The target is a response regulator transcription factor from Tautonia, or possibly just one domain of it. Its site combines helical surface with neighbouring loops, and offers a mixture of hydrophobic side chains, charges and exposed backbone.

Target sequence: MFPHLLLAESDPSLRSILADYFASLGFQVETANDGLDCLDRLRSSQPEVIVIDADLAWGGGDGVLSLIHERQSQVPQAVIAIGTESPERLADRLGLSPQVCLSKPVHPSSLVIRIATQLFTTNLQTANMPAFR

The binder is a nanobody, numbered sequentially along its chain, and it starts as: QVQLQESGGGLVQAGGSLRLSCTASGRTGRLYVMGWFRQAPGKDREFVAAIRWDDGSTDNAGSVKGRFTISRDNAKNTVYLQMNSLKPEDTAVYYCAAVSIDEDDESEWYTYWGQGTQVTVSS

Folding the sequences together gives this model.
């Protein structure tokens, strides 16, 4: 019943911890180690949720988000970004709302809350993606 | 439809240098990111360095920062990897990879891989 989630995170320890957490909650989790893998999976599996690190290797998380936003293609229903910058700086860099950006270190439960909030909001407003400004 | 051709690999002593190149040919569309991954025997594929085609910005893996430099020649659809201060741990097959936006359907993108070039660093 839980949606398909793509986790794009280059740090193998953080990727493993988050992937295991989301899987334990019932998400169908896919992982991407870098922007190239991330773009490939976005095209092939079309996940409902993406959790993406702004500092993703290979073009950055901003590169991934810029491409899918510019093309309006394969954009997940929920977009959550993480990074080392403040939520406001992440939002400016990524073209997102600060409300879907989290500074590291992140608690996995905070990510789940943001995912749930965005999926509820997105389902009511499918034509408007609140994560993109 | 896009072919990536790597060159420049070889055998070098520790502390030495090599320069890899990778040229994209065929129906390249609009290149978005090009760069390098590597894979040592028995290990997972590892990101090395990438350059964005739109603004020339680069990123490098922490393990090669300060030693490897990625650059490009837009007119030739070519990316270069200058590898300095090589260590035995840099021994791997180096793969060029690229993402391009499709010529005919700009909502589509594709990933491409080269066949790899061996770099061997002897102690």
């Amino acid at each position: 019943m839980f949606p398909h989630l793509l986790l794009a995170e280059s740090d193998p320890s953080l990727r493993s911890i988050l992937a295991d957490y989301f899987a334990s909650l019932g998400f169908q989790v896919e992982t991407a180690n870098d922007g190239l893998d991330c773009l490939d999976r976005l095209r092939s599996s079309q996940p409902e949720v993406i959790v993406i690190d702004a500092d993703l290797a290979w073009g950055g998380g901003d590169g991934v988000l810029s491409l899918i936003h510019e093309r309006q293609s394969q954009v997940p229903q929920a977009v959550i970004a993480i990074g080392t910058e403040s939520p406001e700086r992440l939002a400016d860099r990524l073209g997102l709302s600060p409300q879907v950006c989290l500074s590291k270190p992140v608690h996995p439960s905070s990510l789940v809350i943001r995912i749930a909030t965005q999926l509820f909001t997105t389902n009511l407003q499918t034509a408007n993606m609140p994560a993109f400004r | 439809q896009v072919q990536l051709q790597e060159s420049g690999g070889g055998l070098v002593q520790a502390g030495g240098s090599l320069r890899l190149s990778c040229t994209a040919s065929g129906r390249t569309g609009r290149l978005y990111v090009m760069g390098w991954f590597r894979q040592a025997p028995g290990k997972d594929r590892e990101f090395v360095a990438a350059i964005r085609w739109d603004d020339g910005s680069t990123d490098n893996a922490g393990s090669v920062k300060g030693r490897f430099t990625i650059s490009r020649d837009n007119a030739k659809n070519t990316v270069y990897l200058q590898m300095n201060s090589l260590k035995p741990e840099d021994t791997a097959v180096y793969y060029c990879a690229a993402v391009s936006i499709d010529e005919d359907d700009e909502s589509e993108w594709y990933t491409y891989w080269g066949q790899g070039t061996q770099v061997t660093v002897s102690s």

On the target, the helices present Leu36, Leu39 and Leu67, along with Asp40, Arg43, Asp62 and Arg71, while a loop carries Trp58 and Gly59. The nanobody meets this surface with its CDR loops and part of its framework. Each mutant is compared with the incumbent, the best design so far. All structures and binding effects here are computed, not measured, and may be mistaken.

Arg52His, in CDR2, is worth a look, because it is predicted to impair binding severely. The arginine packs against target Gly59 and forms a salt bridge with target Asp62. The mutant cannot be placed reliably on the target. Histidine is shorter and mostly uncharged, so it probably cannot supply that bridge.

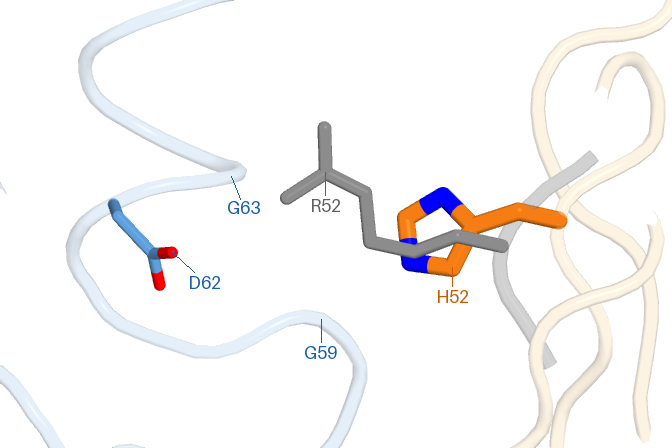
Arg52His near target Gly59, Asp62 and Gly63, with the old side chain gray, the new one orange and target residues blue. The close-ups each come from a single predicted structure, whose polar contacts are dashed; only those that persist from model to model count as bonds in the text.

What happens to predicted binding with Met34Leu is that it goes down. This CDR1 methionine only grazes target Trp58, and the mutant's position on the target is uncertain. So marginal a contact does not explain the loss, though branched leucine might disturb the nanobody's own packing.

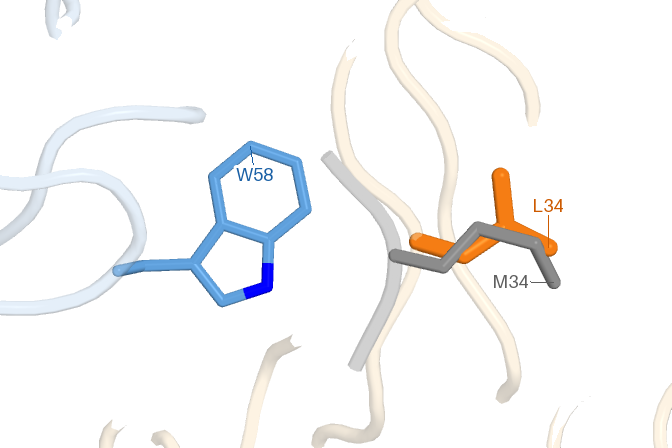
Met34Leu beside target Trp58.

Summary for Asp59Val: a large predicted setback. In CDR2, the aspartate hydrogen-bonds to the backbone of target Trp58. No dependable complex emerges with valine, whose side chain cannot form hydrogen bonds. Exposed loop backbone likely needs a polar partner here.

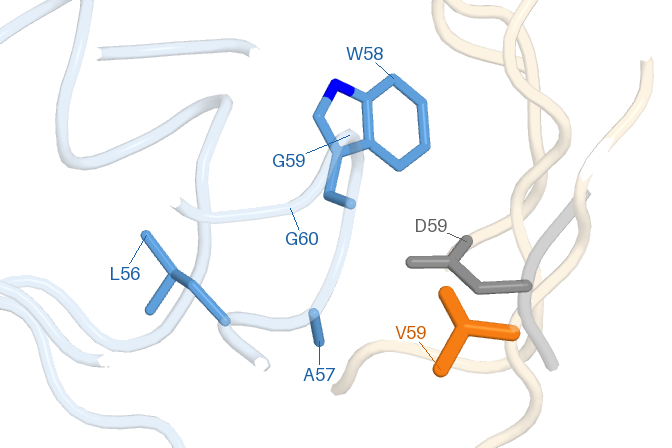
Asp59Val alongside the target loop from Leu56 to Gly60.

Glu108Asp, in CDR3, merits attention because it improves modelled binding. The glutamate forms a salt bridge with target Arg43, whereas the shorter aspartate just brushes target Arg71, Ser73 and Gln74. These contacts do not account for the gain, but they suggest the original bridge is dispensable. This mutant becomes the incumbent.

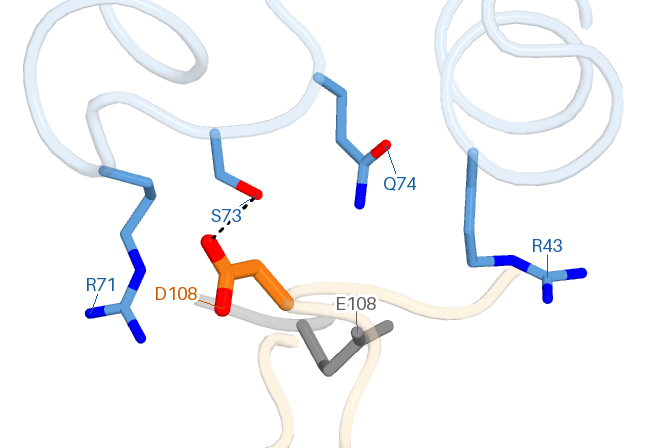
Glu108Asp with target Arg43, Arg71, Ser73 and Gln74.

With Val33Ala, predicted binding goes up. Both side chains pack against target Trp58 from CDR1, so the revealing change is next door. Binder Tyr32 gains packing on target Leu39 and Trp58 and a hydrogen bond to the backbone of target Val64, although binder Ala97 loses its packing on Trp58. A smaller residue plausibly lets the tyrosine settle closer. The new incumbent carries Ala33 together with Asp108.

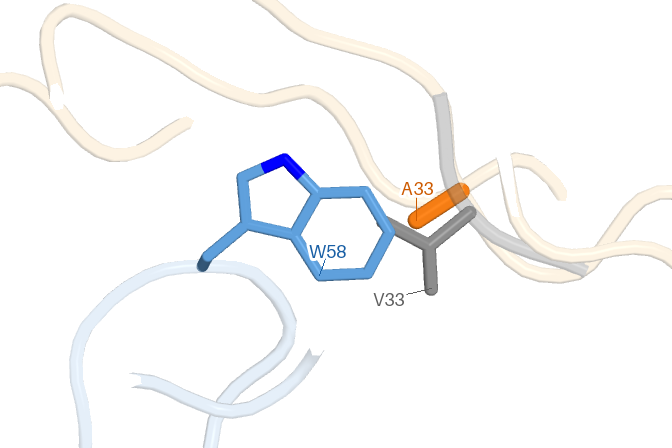
Val33Ala against target Trp58.

Summary for Ile101Asn: a major setback in the prediction. The CDR3 isoleucine rests on target Leu67 and Arg71, and with asparagine the binding arrangement becomes uncertain. Leucine and the hydrocarbon stem of arginine both offer greasy surface, which a polar amide probably covers poorly.

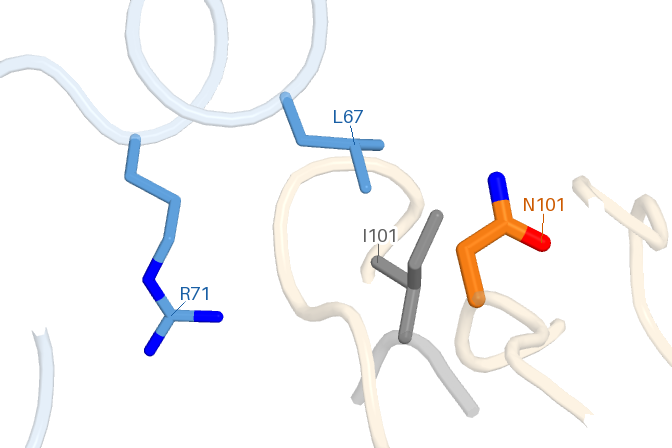
Ile101Asn near target Leu67 and Arg71.

Trp109Met is instructive, because it sharply weakens predicted binding. This CDR3 tryptophan packs among target Leu39, Arg43, Leu67, Ile68 and Gln74, and hydrogen-bonds to the backbone of Leu39. Methionine packs only on target Leu39 and Arg71, though the binder's backbone still bonds to Arg43. Binder Tyr110 also loses its packing on target Arg43, and binder Asp102 its backbone bond to target Arg71. A slim, flexible chain apparently cannot replace a broad ring that also donates a hydrogen bond.

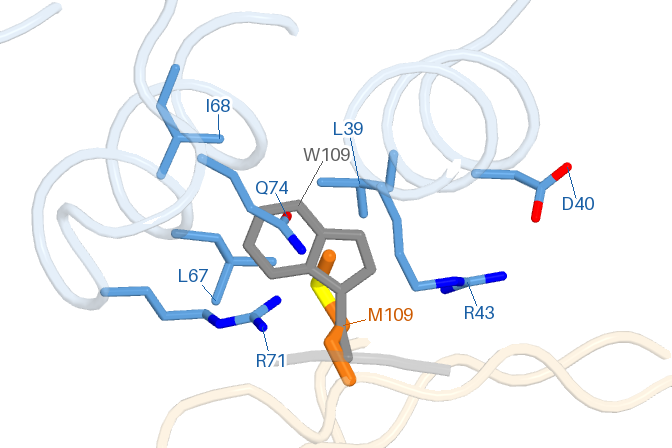
Trp109Met among target Leu39, Asp40, Arg43, Leu67, Ile68, Arg71 and Gln74.

What Thr111Ala does to expected binding is send it far down. Threonine, late in CDR3, packs on target Leu36, and the alanine mutant has no trustworthy placement. The swap removes both a methyl and a hydroxyl, so this result alone cannot say which matters. With target Asp40 nearby, the hydroxyl is a candidate.

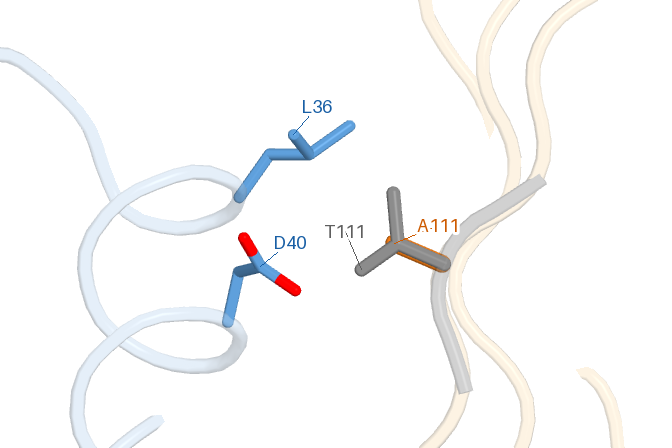
Thr111Ala, laid onto the earlier design's pose, near target Leu36 and Asp40.

Summary for Ala33Phe: a predicted setback. Where alanine packs only on target Trp58, phenylalanine also reaches target Leu39, Gly59 and Gly63. New salt bridges join binder Arg45 to target Asp34 and binder Glu106 to target Arg71. However, binder Tyr32 gives up the contacts it gained with Ala33, picking up a bond to the backbone of target Leu67 instead. As with valine, bulk here seems to crowd the tyrosine, and extra contacts do not make up for it.

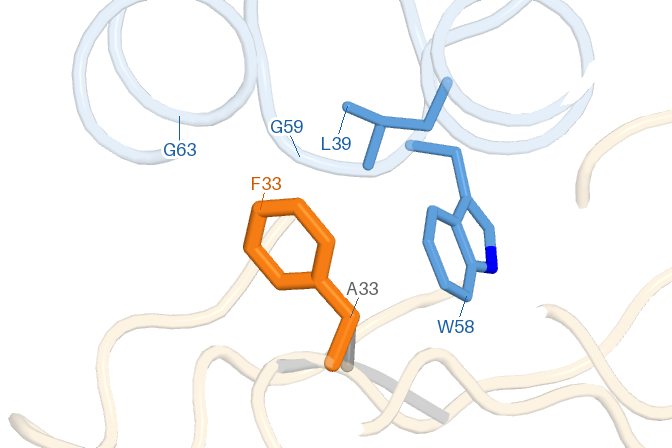
Ala33Phe with target Leu39, Trp58, Gly59 and Gly63.

Ala97Ile deserves a look, because it badly impairs computed binding. At the base of CDR3, the alanine lightly touches target Leu36 and Trp58. A larger hydrophobic residue might seem to suit such neighbours, yet no convincing complex is found. There may simply be too little room for a branched side chain.

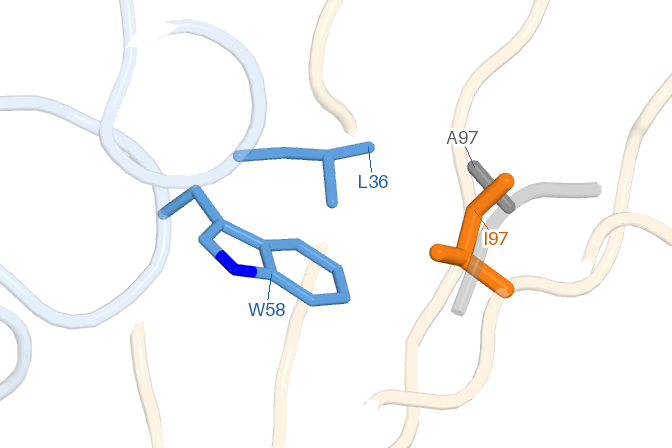
Ala97Ile near target Leu36 and Trp58.

Under Tyr32Met, predicted binding falls steeply. In the incumbent, this CDR1 tyrosine packs on target Leu39, Trp58, Gly59 and Gly63 and hydrogen-bonds to the backbone of Gly59 and Val64. Methionine packs on target Leu67 alone. Binder Arg52 also loses its hold on target Gly59, and binder Asp102 its backbone bond to target Arg71. Glycines leave the backbone exposed, which likely suits a flat ring tipped with a hydroxyl.

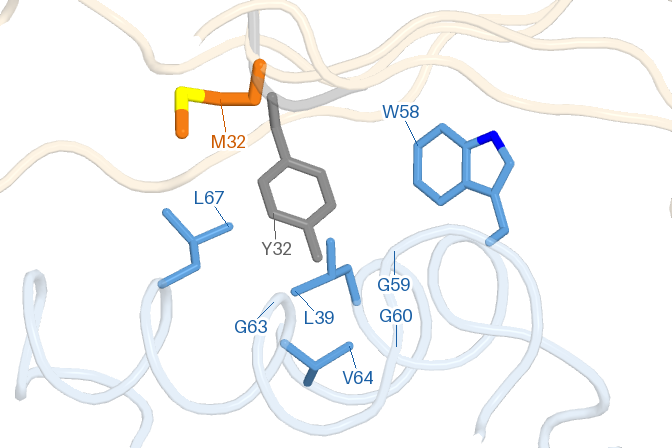
Tyr32Met with target Leu39, Trp58, Gly59, Gly60, Gly63, Val64 and Leu67.

Summary for Arg52Tyr: a severe setback for modelled binding. Like arginine, tyrosine packs on target Gly59 and bonds to its backbone, but it makes no salt bridge with target Asp62. Binder Tyr32 loses packing on target Leu39, Trp58 and Gly63. Gains elsewhere, including a bridge from binder Asp108 to target Arg43, do not compensate. Taken with the histidine result, this points to a need for a long, positively charged side chain.

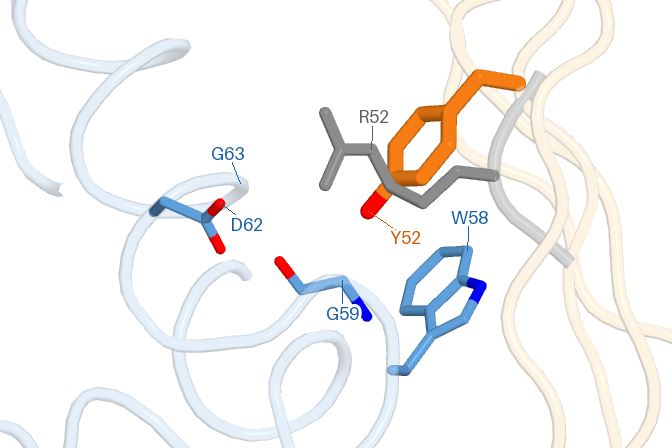
Arg52Tyr near target Trp58, Gly59, Asp62 and Gly63.

Asp108His is worth noting, because it hardly moves predicted binding. In the incumbent's current model, the aspartate hydrogen-bonds to target Ser73 and Gln74, whereas histidine makes no persistent contact with the target. Those bonds apparently add little, perhaps because water serves equally well at the edge of the interface. The incumbent keeps Asp108.

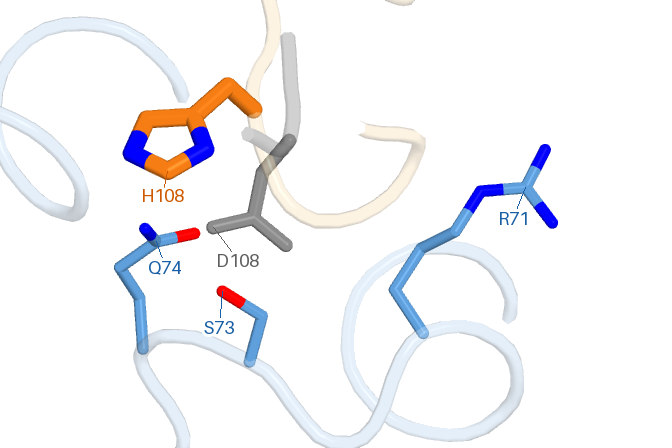
Asp108His near target Arg71, Ser73 and Gln74.

What happens to predicted binding with Val99Thr is that it rises. The CDR3 valine packs on target Leu36 and Trp58, while the similarly shaped threonine hydrogen-bonds to Trp58. Binder Thr111 gains a hydrogen bond to target Asp40, binder Arg52 packs on target Gly63, and binder Ala97 regains packing on Trp58 as Tyr32 loses it. The hydroxyl probably gives the tryptophan's ring nitrogen a partner without adding bulk. Thr99 joins Ala33 and Asp108 in the incumbent.

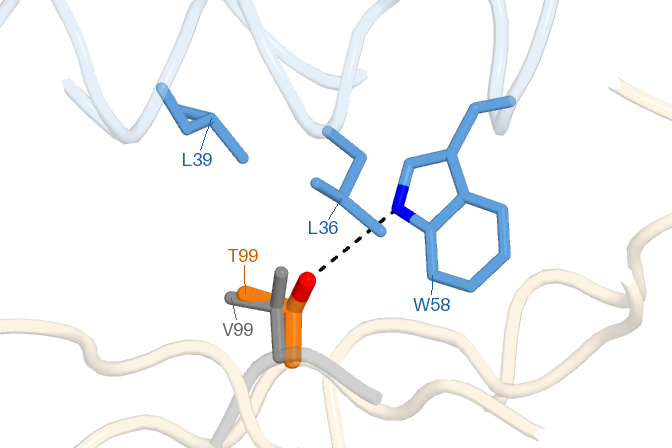
Val99Thr with target Leu36, Leu39 and Trp58.

Summary for Asp102Tyr: a neutral change in the prediction. Either residue at this CDR3 position bonds to target Arg71 through its own backbone, which likely explains the tolerance. Nearby, binder Glu103 gains a backbone bond to Arg71 but approaches the like-charged target Glu70, while binder Arg30 is no longer close to the like-charged Arg71. Asp102 stays.

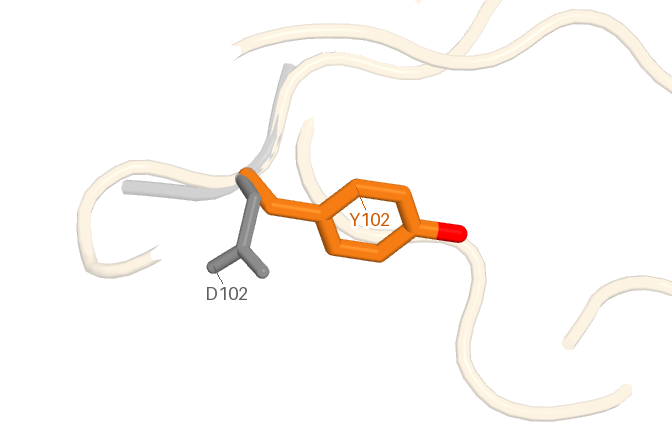
Asp102Tyr, with no target residue close enough to be drawn.

Thr111Ser repays a look, because it leaves expected binding about where it is. Serine, like threonine, packs on target Leu36 and hydrogen-bonds to target Asp40. Set beside the alanine result, this suggests that the hydroxyl matters and the methyl is optional, although alanine was tested before the Asp40 bond appeared. The incumbent retains threonine.

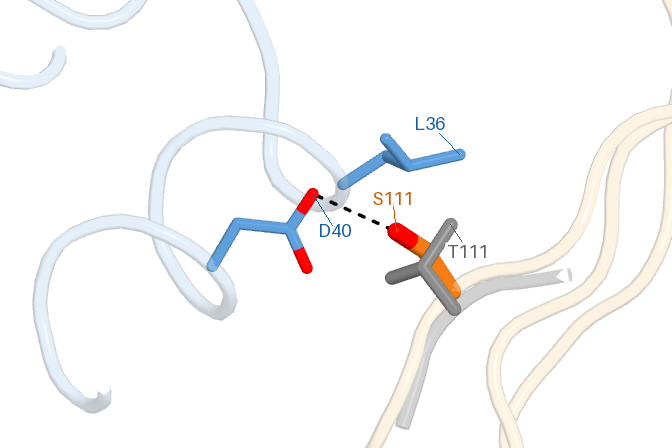
Thr111Ser beside target Leu36 and Asp40.

With Tyr32Leu, modelled binding drops a long way. The tyrosine now packs on target Leu39, Gly63 and Leu67 and bonds to the backbone of Gly63 and Val64. Leucine packs on target Gly59 and Gly63 and makes no hydrogen bonds. Binder Asp59 and Trp109 also lose their bonds to the backbone of target Trp58 and Leu39, respectively. As with methionine, hydrophobicity alone seems insufficient, though neither swap separates the ring's contribution from the hydroxyl's.

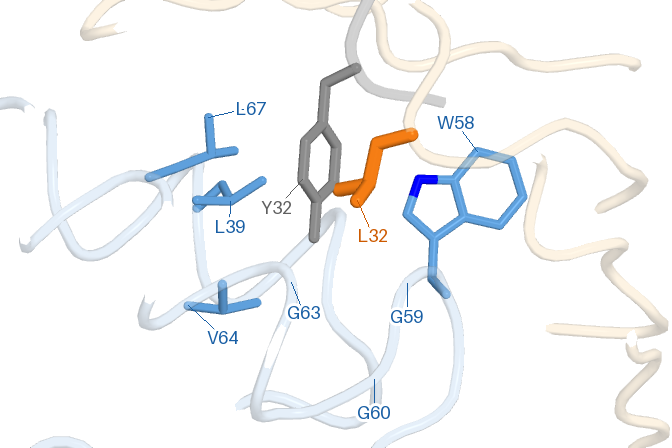
Tyr32Leu with target Leu39, Trp58, Gly59, Gly60, Gly63, Val64 and Leu67.

The best design overall is Val33Ala/Val99Thr/Glu108Asp. It is predicted to bind far better than the starting nanobody, and its interface is modelled with confidence.

Final sequence: QVQLQESGGGLVQAGGSLRLSCTASGRTGRLYAMGWFRQAPGKDREFVAAIRWDDGSTDNAGSVKGRFTISRDNAKNTVYLQMNSLKPEDTAVYYCAATSIDEDDESDWYTYWGQGTQVTVSS

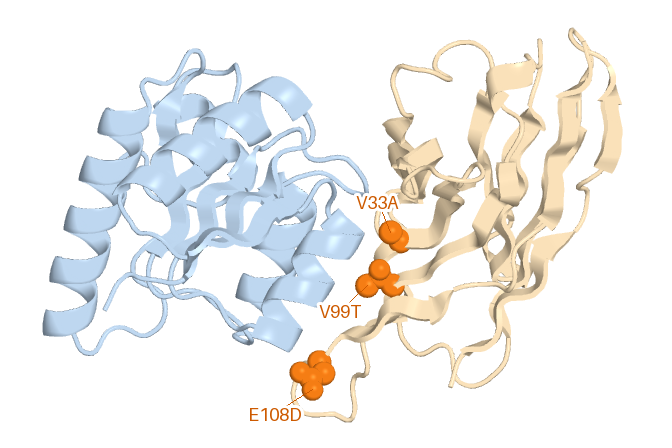
The final complex, with the target pale blue, the binder pale orange and the side chains that differ from the start as orange spheres.

The predictions favor a binder that covers the target's Leu39 and Leu67 surface with aromatic rings able to hydrogen-bond to backbone, namely Tyr32 and Trp109, backed by hydrophobic Ile101. Around target Trp58 they favor small residues at binder positions 33 and 97 and a threonine hydroxyl at 99. Framework Phe37, Phe47 and Trp113 add packing around target Trp58 and Leu36, but were not varied.

The favored polar partners are binder Arg52 for target Asp62, binder Asp59 for the target's loop backbone, and a hydroxyl at binder position 111 for target Asp40. Binder positions 102 and 108 look more forgiving. At 108, aspartate is preferred to glutamate and bridges to target Arg43 in the final model, but histidine does about as well.

What the predictions discourage is replacing the aromatic anchors with aliphatic chains, crowding target Trp58, removing those polar partners, making binder position 101 polar, or exchanging binder Met34 for leucine.